Target, an antitoxin Xre-like helix-turn-helix domain-containing protein from Bacteroidota: MKTINYRKPESTPLQVAAEPAVLYLTKHQAATFAIEDFNTLSEKLPFTQAEWAAILHISDRTLQRYLKEQKPFEGLYAEHLYQLENMAVLGIQVFGNEVNLIEWLRSEKVVLDETIGFSTLHSFWGVKLICNELGRIEYGVYI
Starting binder, a nanobody numbered straight along the chain shown: DVQLQASGGGSVQAGGSLRLSCVASQNVSSFDYTGWYRQVPGSQRERVALIADSIINYAGSVEGRFTISRDNAKNSIYLQMNNLKPEDSAVYYCRALGSSDYWGQGTQVTVSS

The predicted pose of the binder on its target:
């Protein structure tokens, strides 16, 4: 049986009172996305550095610094990257290779009354919509 | 709505060929994805072949043996199946997928050793 603690998302000063809440968030977000894994993902999703920066909502210069310093992505960035990784694996399965997947990702399509396309990758929910579409194509049901 | 009528199944010996046809009641070119899927009783339906715009992809187990094609003028989707194996035995379904998801009724393919 799992127990879920509902407290600690907010506190003032949060960083100083970063005892249970920040430690819990840090531990929960201790899942990181290493630069080595990002490089592997970039081989599957060969976007430009500017495109990756836009997807991650950071500046091109910030992304360059992460890459140079081998600084892992953390928190919501890591979660977004994990979802992109899941999307890449499934998308390559559906379309056969990364070239086909990228061609498909750059096209516009309608899913659940939403137009999805390249800019859809900029949000976790958007990536989830794309994964649902890939599952619908591959298995005949949403995943 | 859209009706898909699949045909061309039957019994054939291993190494033989069959050609499946699927006729749509409406413009098949208006769908984002068209393809063939197959199912053995008690198993999940699996993708055999997919057309998505300029992209064509096959399940690994059939690549090199099966060829999907689409004839928009005849509102038809075809699956040419060559060098058939007993493990290809299944009910084959055509599909037209866009904003809505349409499936044919299925056609049985049986391959004997």
């Amino acid at each position: 049986m799992k127990t879920i603690n509902y407290r600690k998302p907010e506190s003032t000063p949060l960083q100083v009172a970063a005892e249970p809440a920040v430690l819990y968030l840090t531990k929960h977000q201790a899942a990181t996305f290493a630069i080595e894994d990002f490089n592997t993902l970039s081989e599957k999703l060969p976007f430009t550095q500017a495109e990756w920066a836009a997807i991650l909502h950071i500046s091109d210069r910030t992304l360059q610094r992460y890459l140079k310093e081998q600084k892992p992505f953390e928190g919501l960035y890591a979660e977004h990257l994990y979802q992109l990784e899941n999307m890449a694996v499934l998308g390559i399965q559906v379309f056969g290779n990364e070239v086909n997947l990228i061609e498909w990702l750059r096209s516009e399509k309608v899913v659940l009354d939403e137009t999805i396309g390249f800019s859809t990758l900029h949000s976790f929910w958007g990536v989830k919509l794309i994964c649902n579409e890939l599952g619908r194509i591959e298995y005949g049901v949403y995943i | 709505d859209v009706q898909l009528q699949a045909s061309g199944g039957g019994s054939v010996q291993a190494g033989g060929s069959l050609r499946l046809s699927c006729v749509a009641s409406q413009n098949v070119s208006s769908f984002d994805y068209t393809g063939w899927y197959r199912q053995v009783p008690g198993s999940q339906r699996e993708r055999v072949a997919l057309i998505a715009d300029s992209i064509i992809n096959y399940a690994g187990s059939v690549e090199g043996r099966f060829t999907i094609s689409r004839d928009n003028a005849k509102n038809s989707i075809y699956l040419q199946m060559n060098n058939l194996k007993p493990e290809d035995s299944a009910v084959y379904y055509c599909r037209a997928l866009g904003s809505s998801d349409y499936w044919g009724q299925g056609t049985q393919v049986t391959v004997s050793s």
The structures described here, and the direction of every change in binding, come from computation; no measurement has confirmed them.

With the starting design as the baseline, what happens when two CDR2 edits arrive together, Leu50 to Val and Ile55 to Asn? In the baseline, the binder's Leu50 rests against the target's Phe95 and Ile137, and its Ile55 sits against the target's Phe95, Asn100 and Glu103.

Prediction: affinity falls sharply, and the baseline stays as it is. The model finds no placement it trusts for this variant, so new contacts cannot be read. A likely reason is lost greasy surface: Val is smaller than Leu, and Asn is polar where Ile was not. The two edits cannot be separated.

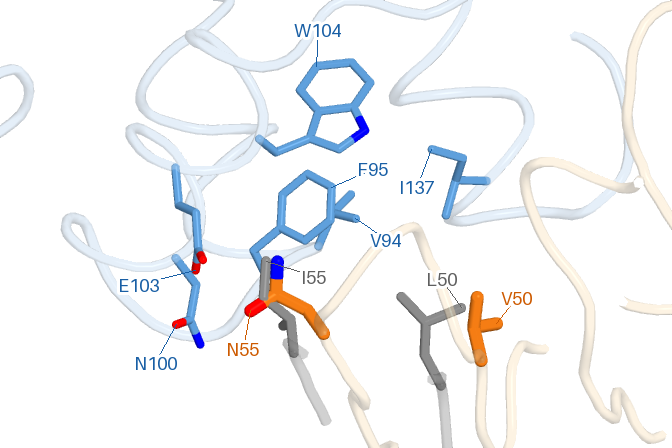
Leu50 to Val and Ile55 to Asn on the binder, near the target's Phe95, Asn100, Glu103 and Ile137 (old side chains gray, new ones orange, target residues blue). Each close-up shows one of several predicted models, with close polar atoms joined by dashes; the discussion ignores those that don't recur across predictions.

What if Leu50 becomes Lys instead, alongside Gly98 to Arg in CDR3? Leu50 still lies on the target's Phe95 and Ile137, while Gly98 uses its own backbone to hydrogen-bond the target's Arg136.

Prediction: a large drop in affinity, so the baseline is unchanged. Again the modelled pose is too uncertain to yield contacts. Both new side chains are positively charged; Lys50 would put charge against a greasy patch, and Arg98 would bring it near the target's own Arg136. Either could plausibly hurt, and the variant does not say which does.

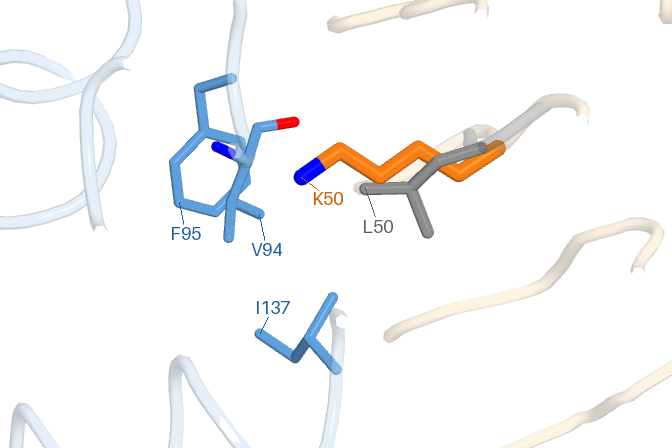
Leu50 to Lys, with the variant laid onto the baseline's pose, beside the target's Val94, Phe95 and Ile137.

Can leucine stand in for two polar-tipped residues, through the edits Tyr33 to Leu in CDR1 and Arg95 to Leu in CDR3? Tyr33 hydrogen-bonds the target's Trp104 and Glu133 and leans on its Ile137. The side chain of Arg95 hydrogen-bonds the target's backbone at Arg136 and Ile137.

Prediction: affinity falls steeply, and the baseline holds. No reliable pose emerges. Leucine's side chain cannot hydrogen-bond, so the polar contacts at both positions would probably go, though the share owed to each edit is unknown.

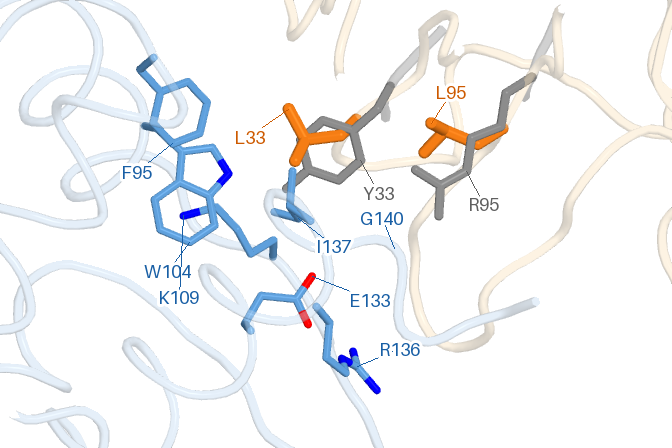
Tyr33 to Leu and Arg95 to Leu, near the target's Trp104, Glu133, Arg136 and Ile137.

How does the baseline respond to Tyr33 to Glu together with Leu97 to Thr in CDR3? Tyr33 has the contacts just described, and Leu97 lies against the target's Arg136 and Ile137.

Prediction: this variant is far weaker, and it is not carried forward. Its interface cannot be described with confidence. One inference is that Glu33 sets a negative charge near the target's Glu133, where like charges repel. Thr97 also offers less greasy surface than Leu, so the blame stays shared.

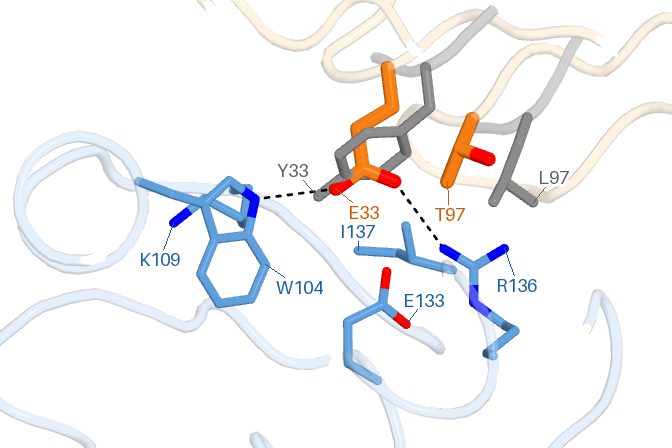
Tyr33 to Glu and Leu97 to Thr, near the target's Trp104, Glu133, Arg136 and Ile137.

And if both edits shrink a side chain, Tyr33 to Ser and Ser54 to Gly? Tyr33 touches the target's Trp104, Glu133 and Ile137; Ser54, in CDR2, hydrogen-bonds the target's Glu103.

Prediction: down goes affinity, by a wide margin, and the baseline remains. The model offers no dependable pose. Ser33 keeps a hydroxyl but loses the aromatic ring, which probably matters beside Ile137. This pair alone cannot show whether losing Ser54 adds to the damage.

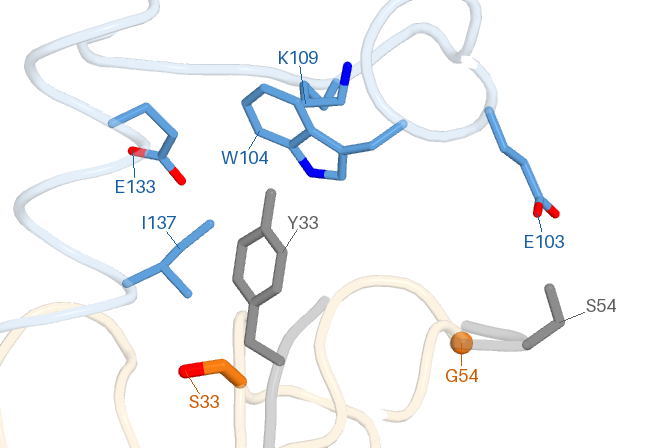
Tyr33 to Ser and Ser54 to Gly, near the target's Glu103, Trp104, Glu133 and Ile137.

What do two small edits in CDR3 do, Gly98 to Ala and Asp101 to Ser? Gly98 hydrogen-bonds the target's Arg136 through its backbone. Asp101 has no lasting contact with the target.

Prediction: affinity rises plainly, and this variant becomes the baseline. Ala98 keeps the backbone hydrogen bond to Arg136, and Ser101 only grazes the target's Ile143. These contacts do not explain the gain, and it cannot be assigned to either edit.

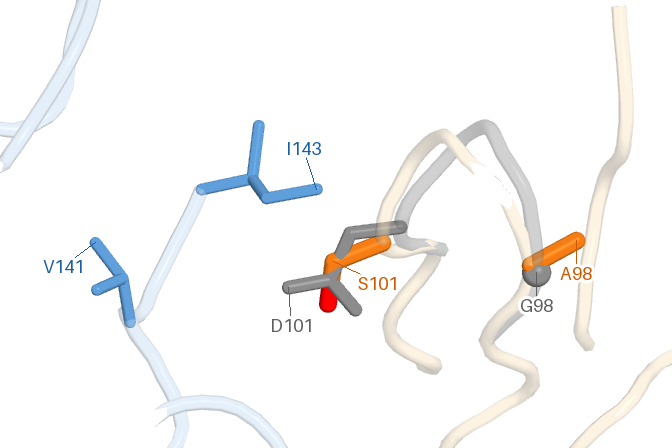
Gly98 to Ala and Asp101 to Ser, with the earlier binder laid onto the variant's pose, near the target's Val141 and Ile143.

On this new baseline, what follows from Arg95 to Thr and Tyr102 to Leu? The side chain of Arg95 hydrogen-bonds the target's backbone at Arg136 and Ile137, while Tyr102, also in CDR3, makes no steady contact.

Prediction: a large fall in affinity; the baseline stands. The binder shifts on the target. Thr95 makes no lasting contact, and Leu102 only brushes Ile143. Elsewhere, Arg47 loses its hydrogen bond to the backbone of Gln93, Leu97 its contact with Arg136, and Ala98 its backbone hydrogen bond to Arg136. Thr is much shorter than Arg and uncharged, which probably explains the contact lost at position 95.

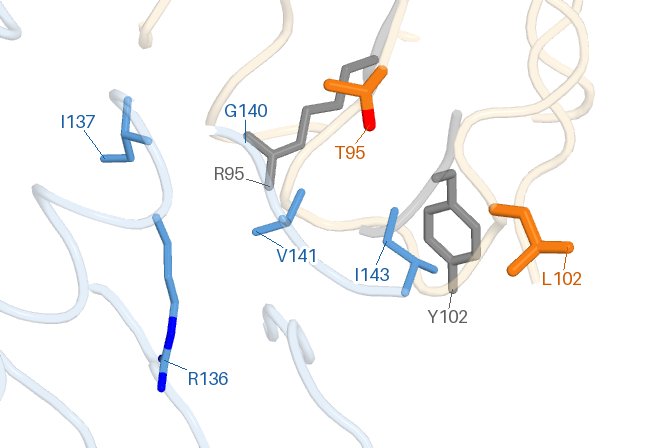
Arg95 to Thr and Tyr102 to Leu, near the target's Arg136, Ile137 and Ile143.

Does Arg95 to Thr fare differently when its partner is Ile55 to Asn? Ile55 sits on the target's Phe95 and Asn100, and Arg95 keeps its two hydrogen bonds to the target's backbone.

Prediction: no; affinity again falls sharply, and the baseline is kept. No trustworthy pose is available. Both edits have now appeared in other sharply weakened variants, always in company. A polar Asn beside Phe95 and a short Thr in place of Arg are each plausible causes.

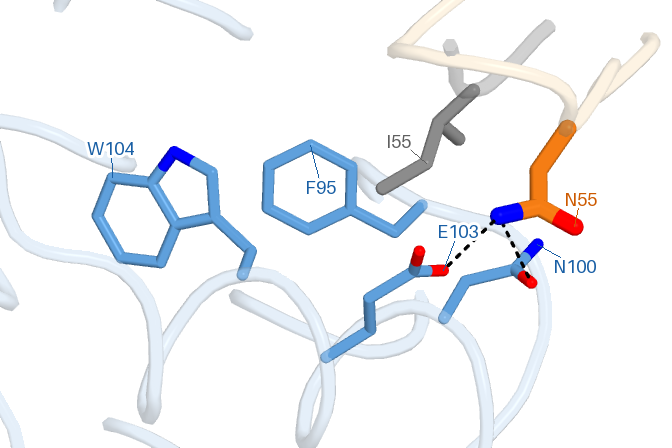
Ile55 to Asn, near the target's Phe95, Asn100, Glu103 and Trp104.

What if position 55 stays greasy, with Ile55 to Met, while its neighbour changes from Asn57 to Tyr? Ile55 touches the target's Phe95 and Asn100. The side chain of Asn57 hydrogen-bonds the target's backbone at Gln93 and Val94 and rests against Phe95.

Prediction: the variant loses a great deal of affinity, leaving the baseline in place. Its pose is not confident. Met is greasy like Ile, so polarity cannot be the objection there. Tyr is far bulkier than Asn and may not fit the same space, but the pair leaves this open.

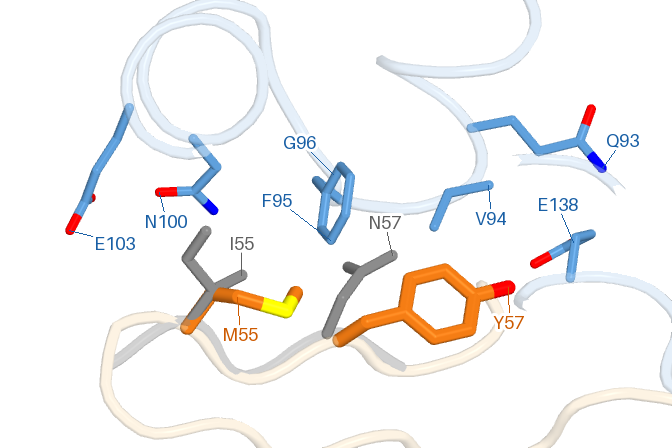
Asn57 to Tyr and Ile55 to Met, with the variant laid onto the baseline's pose, near the target's Gln93, Val94, Phe95 and Asn100.

How does an aromatic residue do at position 97, in the pair Thr34 to Val and Leu97 to Phe? Thr34, in CDR1, has no steady contact with the target; Leu97 lies on the target's Arg136 and Ile137.

Prediction: up goes affinity, plainly, and this variant is the new baseline. Val34 still touches nothing steadily. Phe97 rests on Ile137 but no longer on Arg136, while Arg95 loses its hydrogen bond to the backbone of Ile137 and lies close to the like-charged Arg136. Phe's larger greasy surface may suit Ile137, but the contact changes as a whole do not account for the gain.

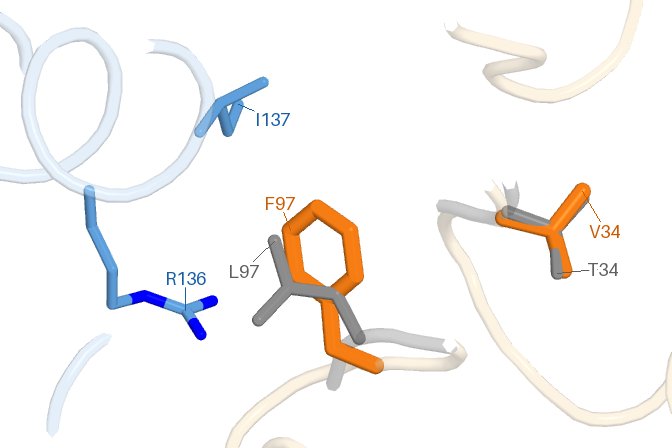
Leu97 to Phe and Thr34 to Val, near the target's Arg136 and Ile137.

Can tryptophan replace a residue at two places, Tyr33 to Trp and Ala98 to Trp? Tyr33 hydrogen-bonds the target's Trp104 and leans on its Ile137. Ala98 hydrogen-bonds Arg136 through its backbone.

Prediction: affinity drops heavily, and the baseline is retained. The model cannot place this variant reliably. Trp33 keeps an aromatic ring but lacks tyrosine's hydroxyl, and Trp98 is a very large side chain where a small one sat. Either may be at fault.

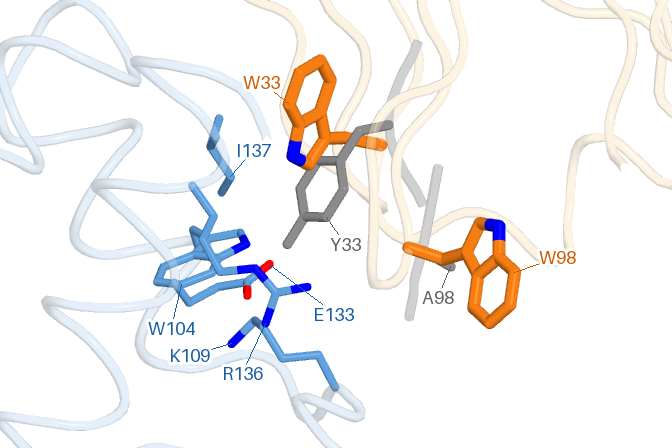
Tyr33 to Trp and Ala98 to Trp, near the target's Trp104, Glu133, Arg136 and Ile137.

Do larger polar residues help further along CDR3, with Ser99 to Asn and Ser101 to Tyr? Ser99 lightly meets the target's Val110 and Arg136, and Ser101 lightly meets Arg136.

Prediction: much weaker binding, so no change of baseline. Tyr101 does gain contacts, a hydrogen bond to Glu133 and a surface against Glu133 and Arg136, while Asn99 only skims Val110 and Leu112. But the whole pose moves, and Phe97 trades Ile137 for Val111. Tyr101's bulk may force that move, so new contacts need not mean a better interface.

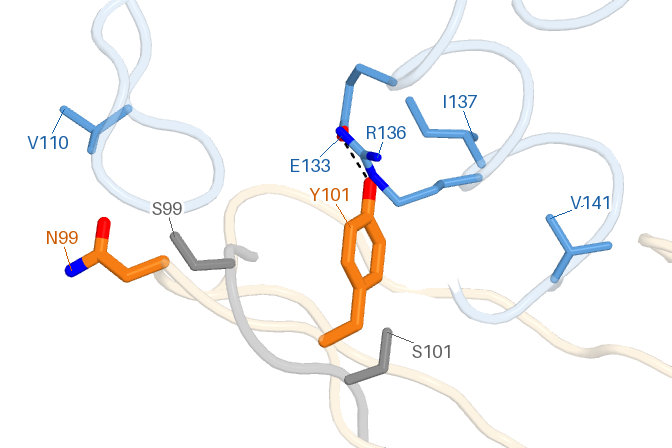
Ser101 to Tyr and Ser99 to Asn, near the target's Val110, Glu133, Arg136 and Ile137.

What changes with Asp53 to Gly in CDR2 and Ser101 to Asp in CDR3? Asp53 lies close to the target's Glu103, negative facing negative. Ser101 makes only slight contact with Arg136.

Prediction: affinity rises plainly, and the variant becomes the baseline. Gly53 makes no steady contact, Asp101 forms a salt bridge with the target's Arg136, and Arg95 regains its hydrogen bond to the backbone of Ile137. Charge offers a likely reason on both sides, one repulsion removed and one attraction added, but their shares are unknown.

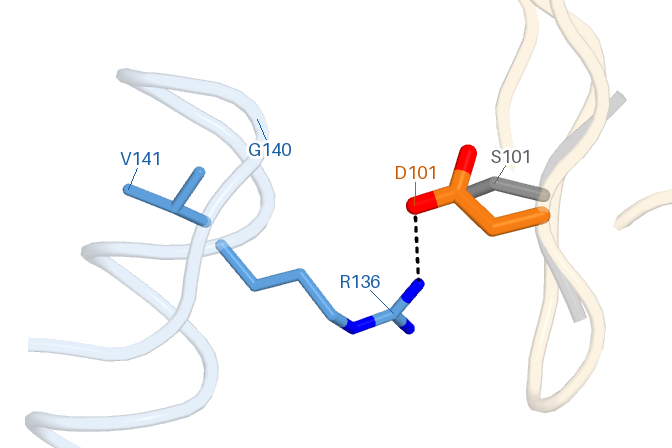
Ser101 to Asp, near the target's Arg136, Gly140 and Val141.

Is the hydrogen bond from Ser54 to the target's Glu103 essential? This variant carries Ser54 to Gly and Ala98 to Ser; Ala98 hydrogen-bonds Arg136 through its backbone.

Prediction: affinity holds about level, and the baseline stays. Gly54 loses the contact with Glu103, while Ser98 keeps the backbone hydrogen bond. The lost bond may be worth little, though a small gain from Ser98 could be hiding a cost.

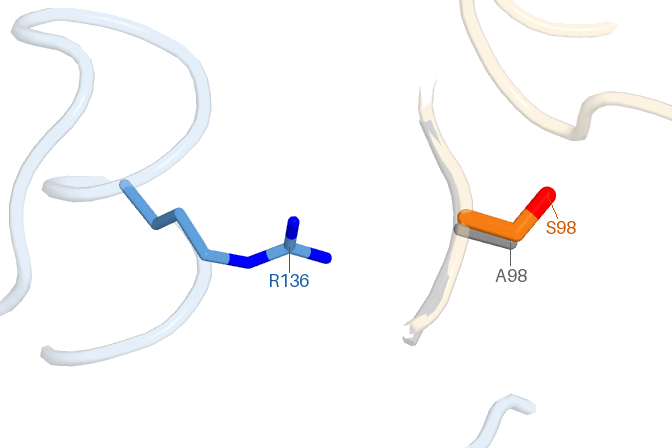
Ala98 to Ser, near the target's Arg136.

How much freedom do positions 98 and 99 have, when Ala98 becomes Gln and Ser99 becomes Asp? Ala98 has its backbone hydrogen bond to Arg136, and Ser99 makes slight contact with the same residue.

Prediction: essentially no change in affinity, and no change of baseline. Gln98 preserves the backbone bond. Asp99 comes near the target's Asp113, a pairing of like charges that would be expected to hurt a little, yet no net loss appears.

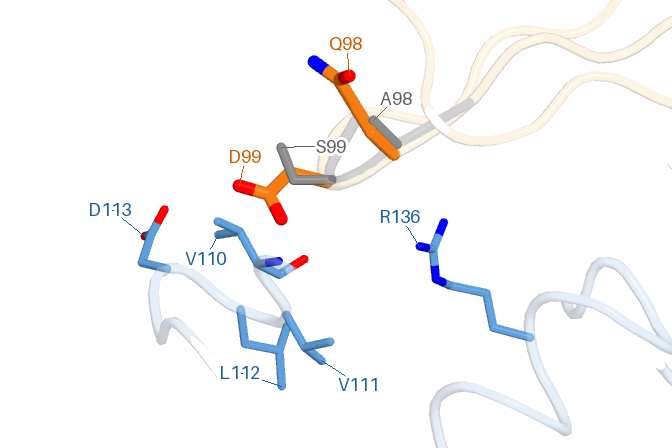
Ser99 to Asp and Ala98 to Gln, near the target's Val110, Leu112, Asp113 and Arg136.

Could a tyrosine do the work of Arg95, in a variant with Ser54 to Gln and Arg95 to Tyr? Ser54 hydrogen-bonds Glu103. Arg95 hydrogen-bonds the backbone of Arg136 and Ile137, despite lying near Arg136's like charge.

Prediction: affinity plunges, and the baseline is not replaced. No pose is firm enough to interpret. Tyr can hydrogen-bond but lacks arginine's charge and flexible length, a plausible reason, though Gln54 may contribute.

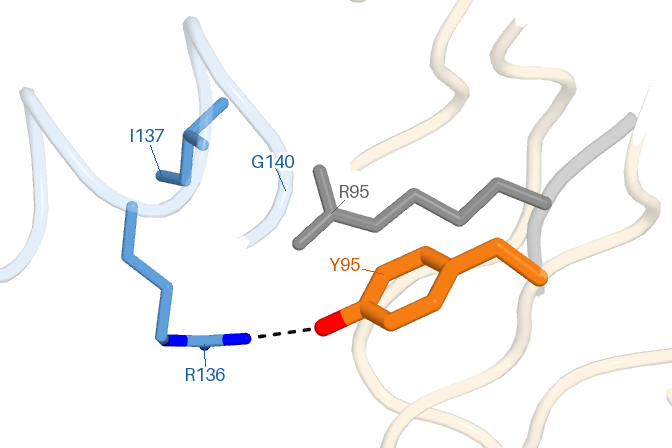
Arg95 to Tyr, near the target's Arg136, Ile137 and Gly140.

What becomes of the baseline with Phe97 to Leu and Ser99 to Trp? Phe97 rests on the target's Ile137, and Ser99 lightly touches Arg136.

Prediction: a severe loss of affinity, with the baseline kept. Leu97 meets Arg136 and Ile137, and Trp99 finds a new greasy surface at Ile4, Tyr6 and Leu112. The binder shifts, however, and the salt bridge from Asp101 to Arg136 disappears, as does Arg47's contact along Glu138. The large Trp99 probably pulls the binder away from its earlier position, but the return to Leu97 is not tested alone.

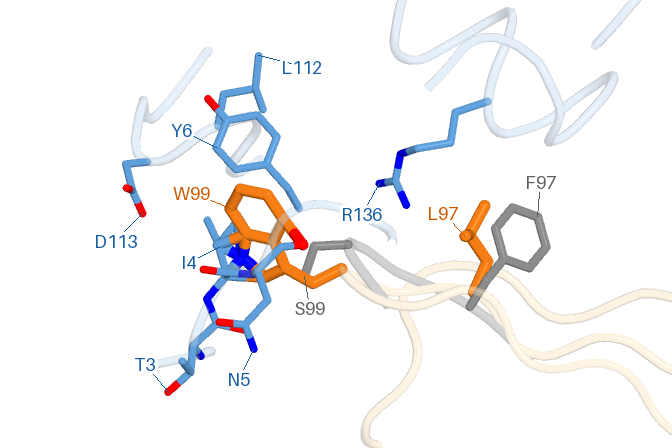
Ser99 to Trp and Phe97 to Leu, with the baseline laid onto the variant's pose, near the target's Ile4, Tyr6, Leu112 and Arg136.

The best design overall is the baseline that carries Thr34 to Val, Asp53 to Gly, Leu97 to Phe and Gly98 to Ala, with position 101 back to its original Asp. Its predicted affinity is far above that of the starting design.
Final binder: DVQLQASGGGSVQAGGSLRLSCVASQNVSSFDYVGWYRQVPGSQRERVALIAGSIINYAGSVEGRFTISRDNAKNSIYLQMNNLKPEDSAVYYCRAFASSDYWGQGTQVTVSS

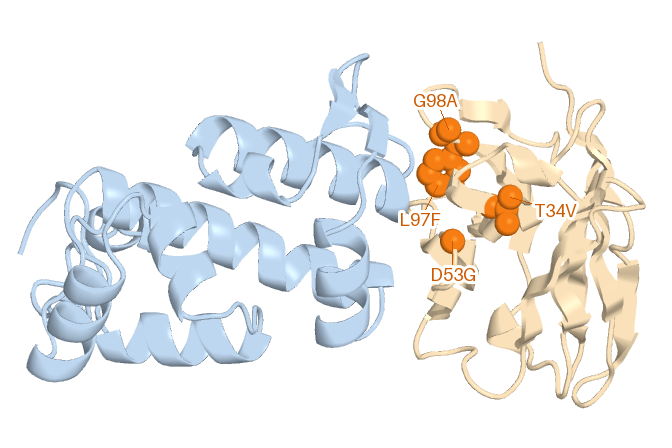
The whole final complex, target pale blue and binder pale orange, with side chains that differ from the start as orange spheres.

What, then, does this target want from a binder? The predictions favor keeping Tyr33, which meets Trp104 and Ile137: Leu, Glu, Ser and Trp all appear in sharply weakened variants, which suggests that both ring and hydroxyl count. They also favor Arg95, whose side chain reaches the target's backbone at Arg136 and Ile137; Leu, Thr and Tyr all accompany large losses. Each of those variants carries a second edit, so the evidence is a consistent pattern rather than proof.

In CDR2, greasy Leu50 and Ile55 suit the patch around Phe95, and Asn57 adds hydrogen bonds to the backbone of Gln93 and Val94. Polar or charged replacements at 50 and 55 look risky, and even Val50 and Met55 sit in weakened pairs. Ser54 seems more dispensable, since one variant without its bond to Glu103 holds level.

In CDR3, a greasy side chain at 97 suits Ile137, and Phe appears in the best design. Position 98 works through its backbone: Ala, Ser and Gln keep that bond, while Arg and Trp appear only in weakened pairs. At 99, Asp is tolerated in one pair, but Trp coincides with a shifted pose. At 101, Asp can pair with Arg136, though Ser also occurs in an improved variant, and bulky Tyr accompanies a large loss.

Charge gives the simplest guide. The target shows acidic Glu103, Glu133 and Glu138 alongside basic Arg136, so the predictions favor avoiding negative side chains near the glutamates, keeping Arg47 against Glu138, and placing a negative one by Arg136. They also favor caution with bulk: a large residue can win new contacts and still cost the binder its position.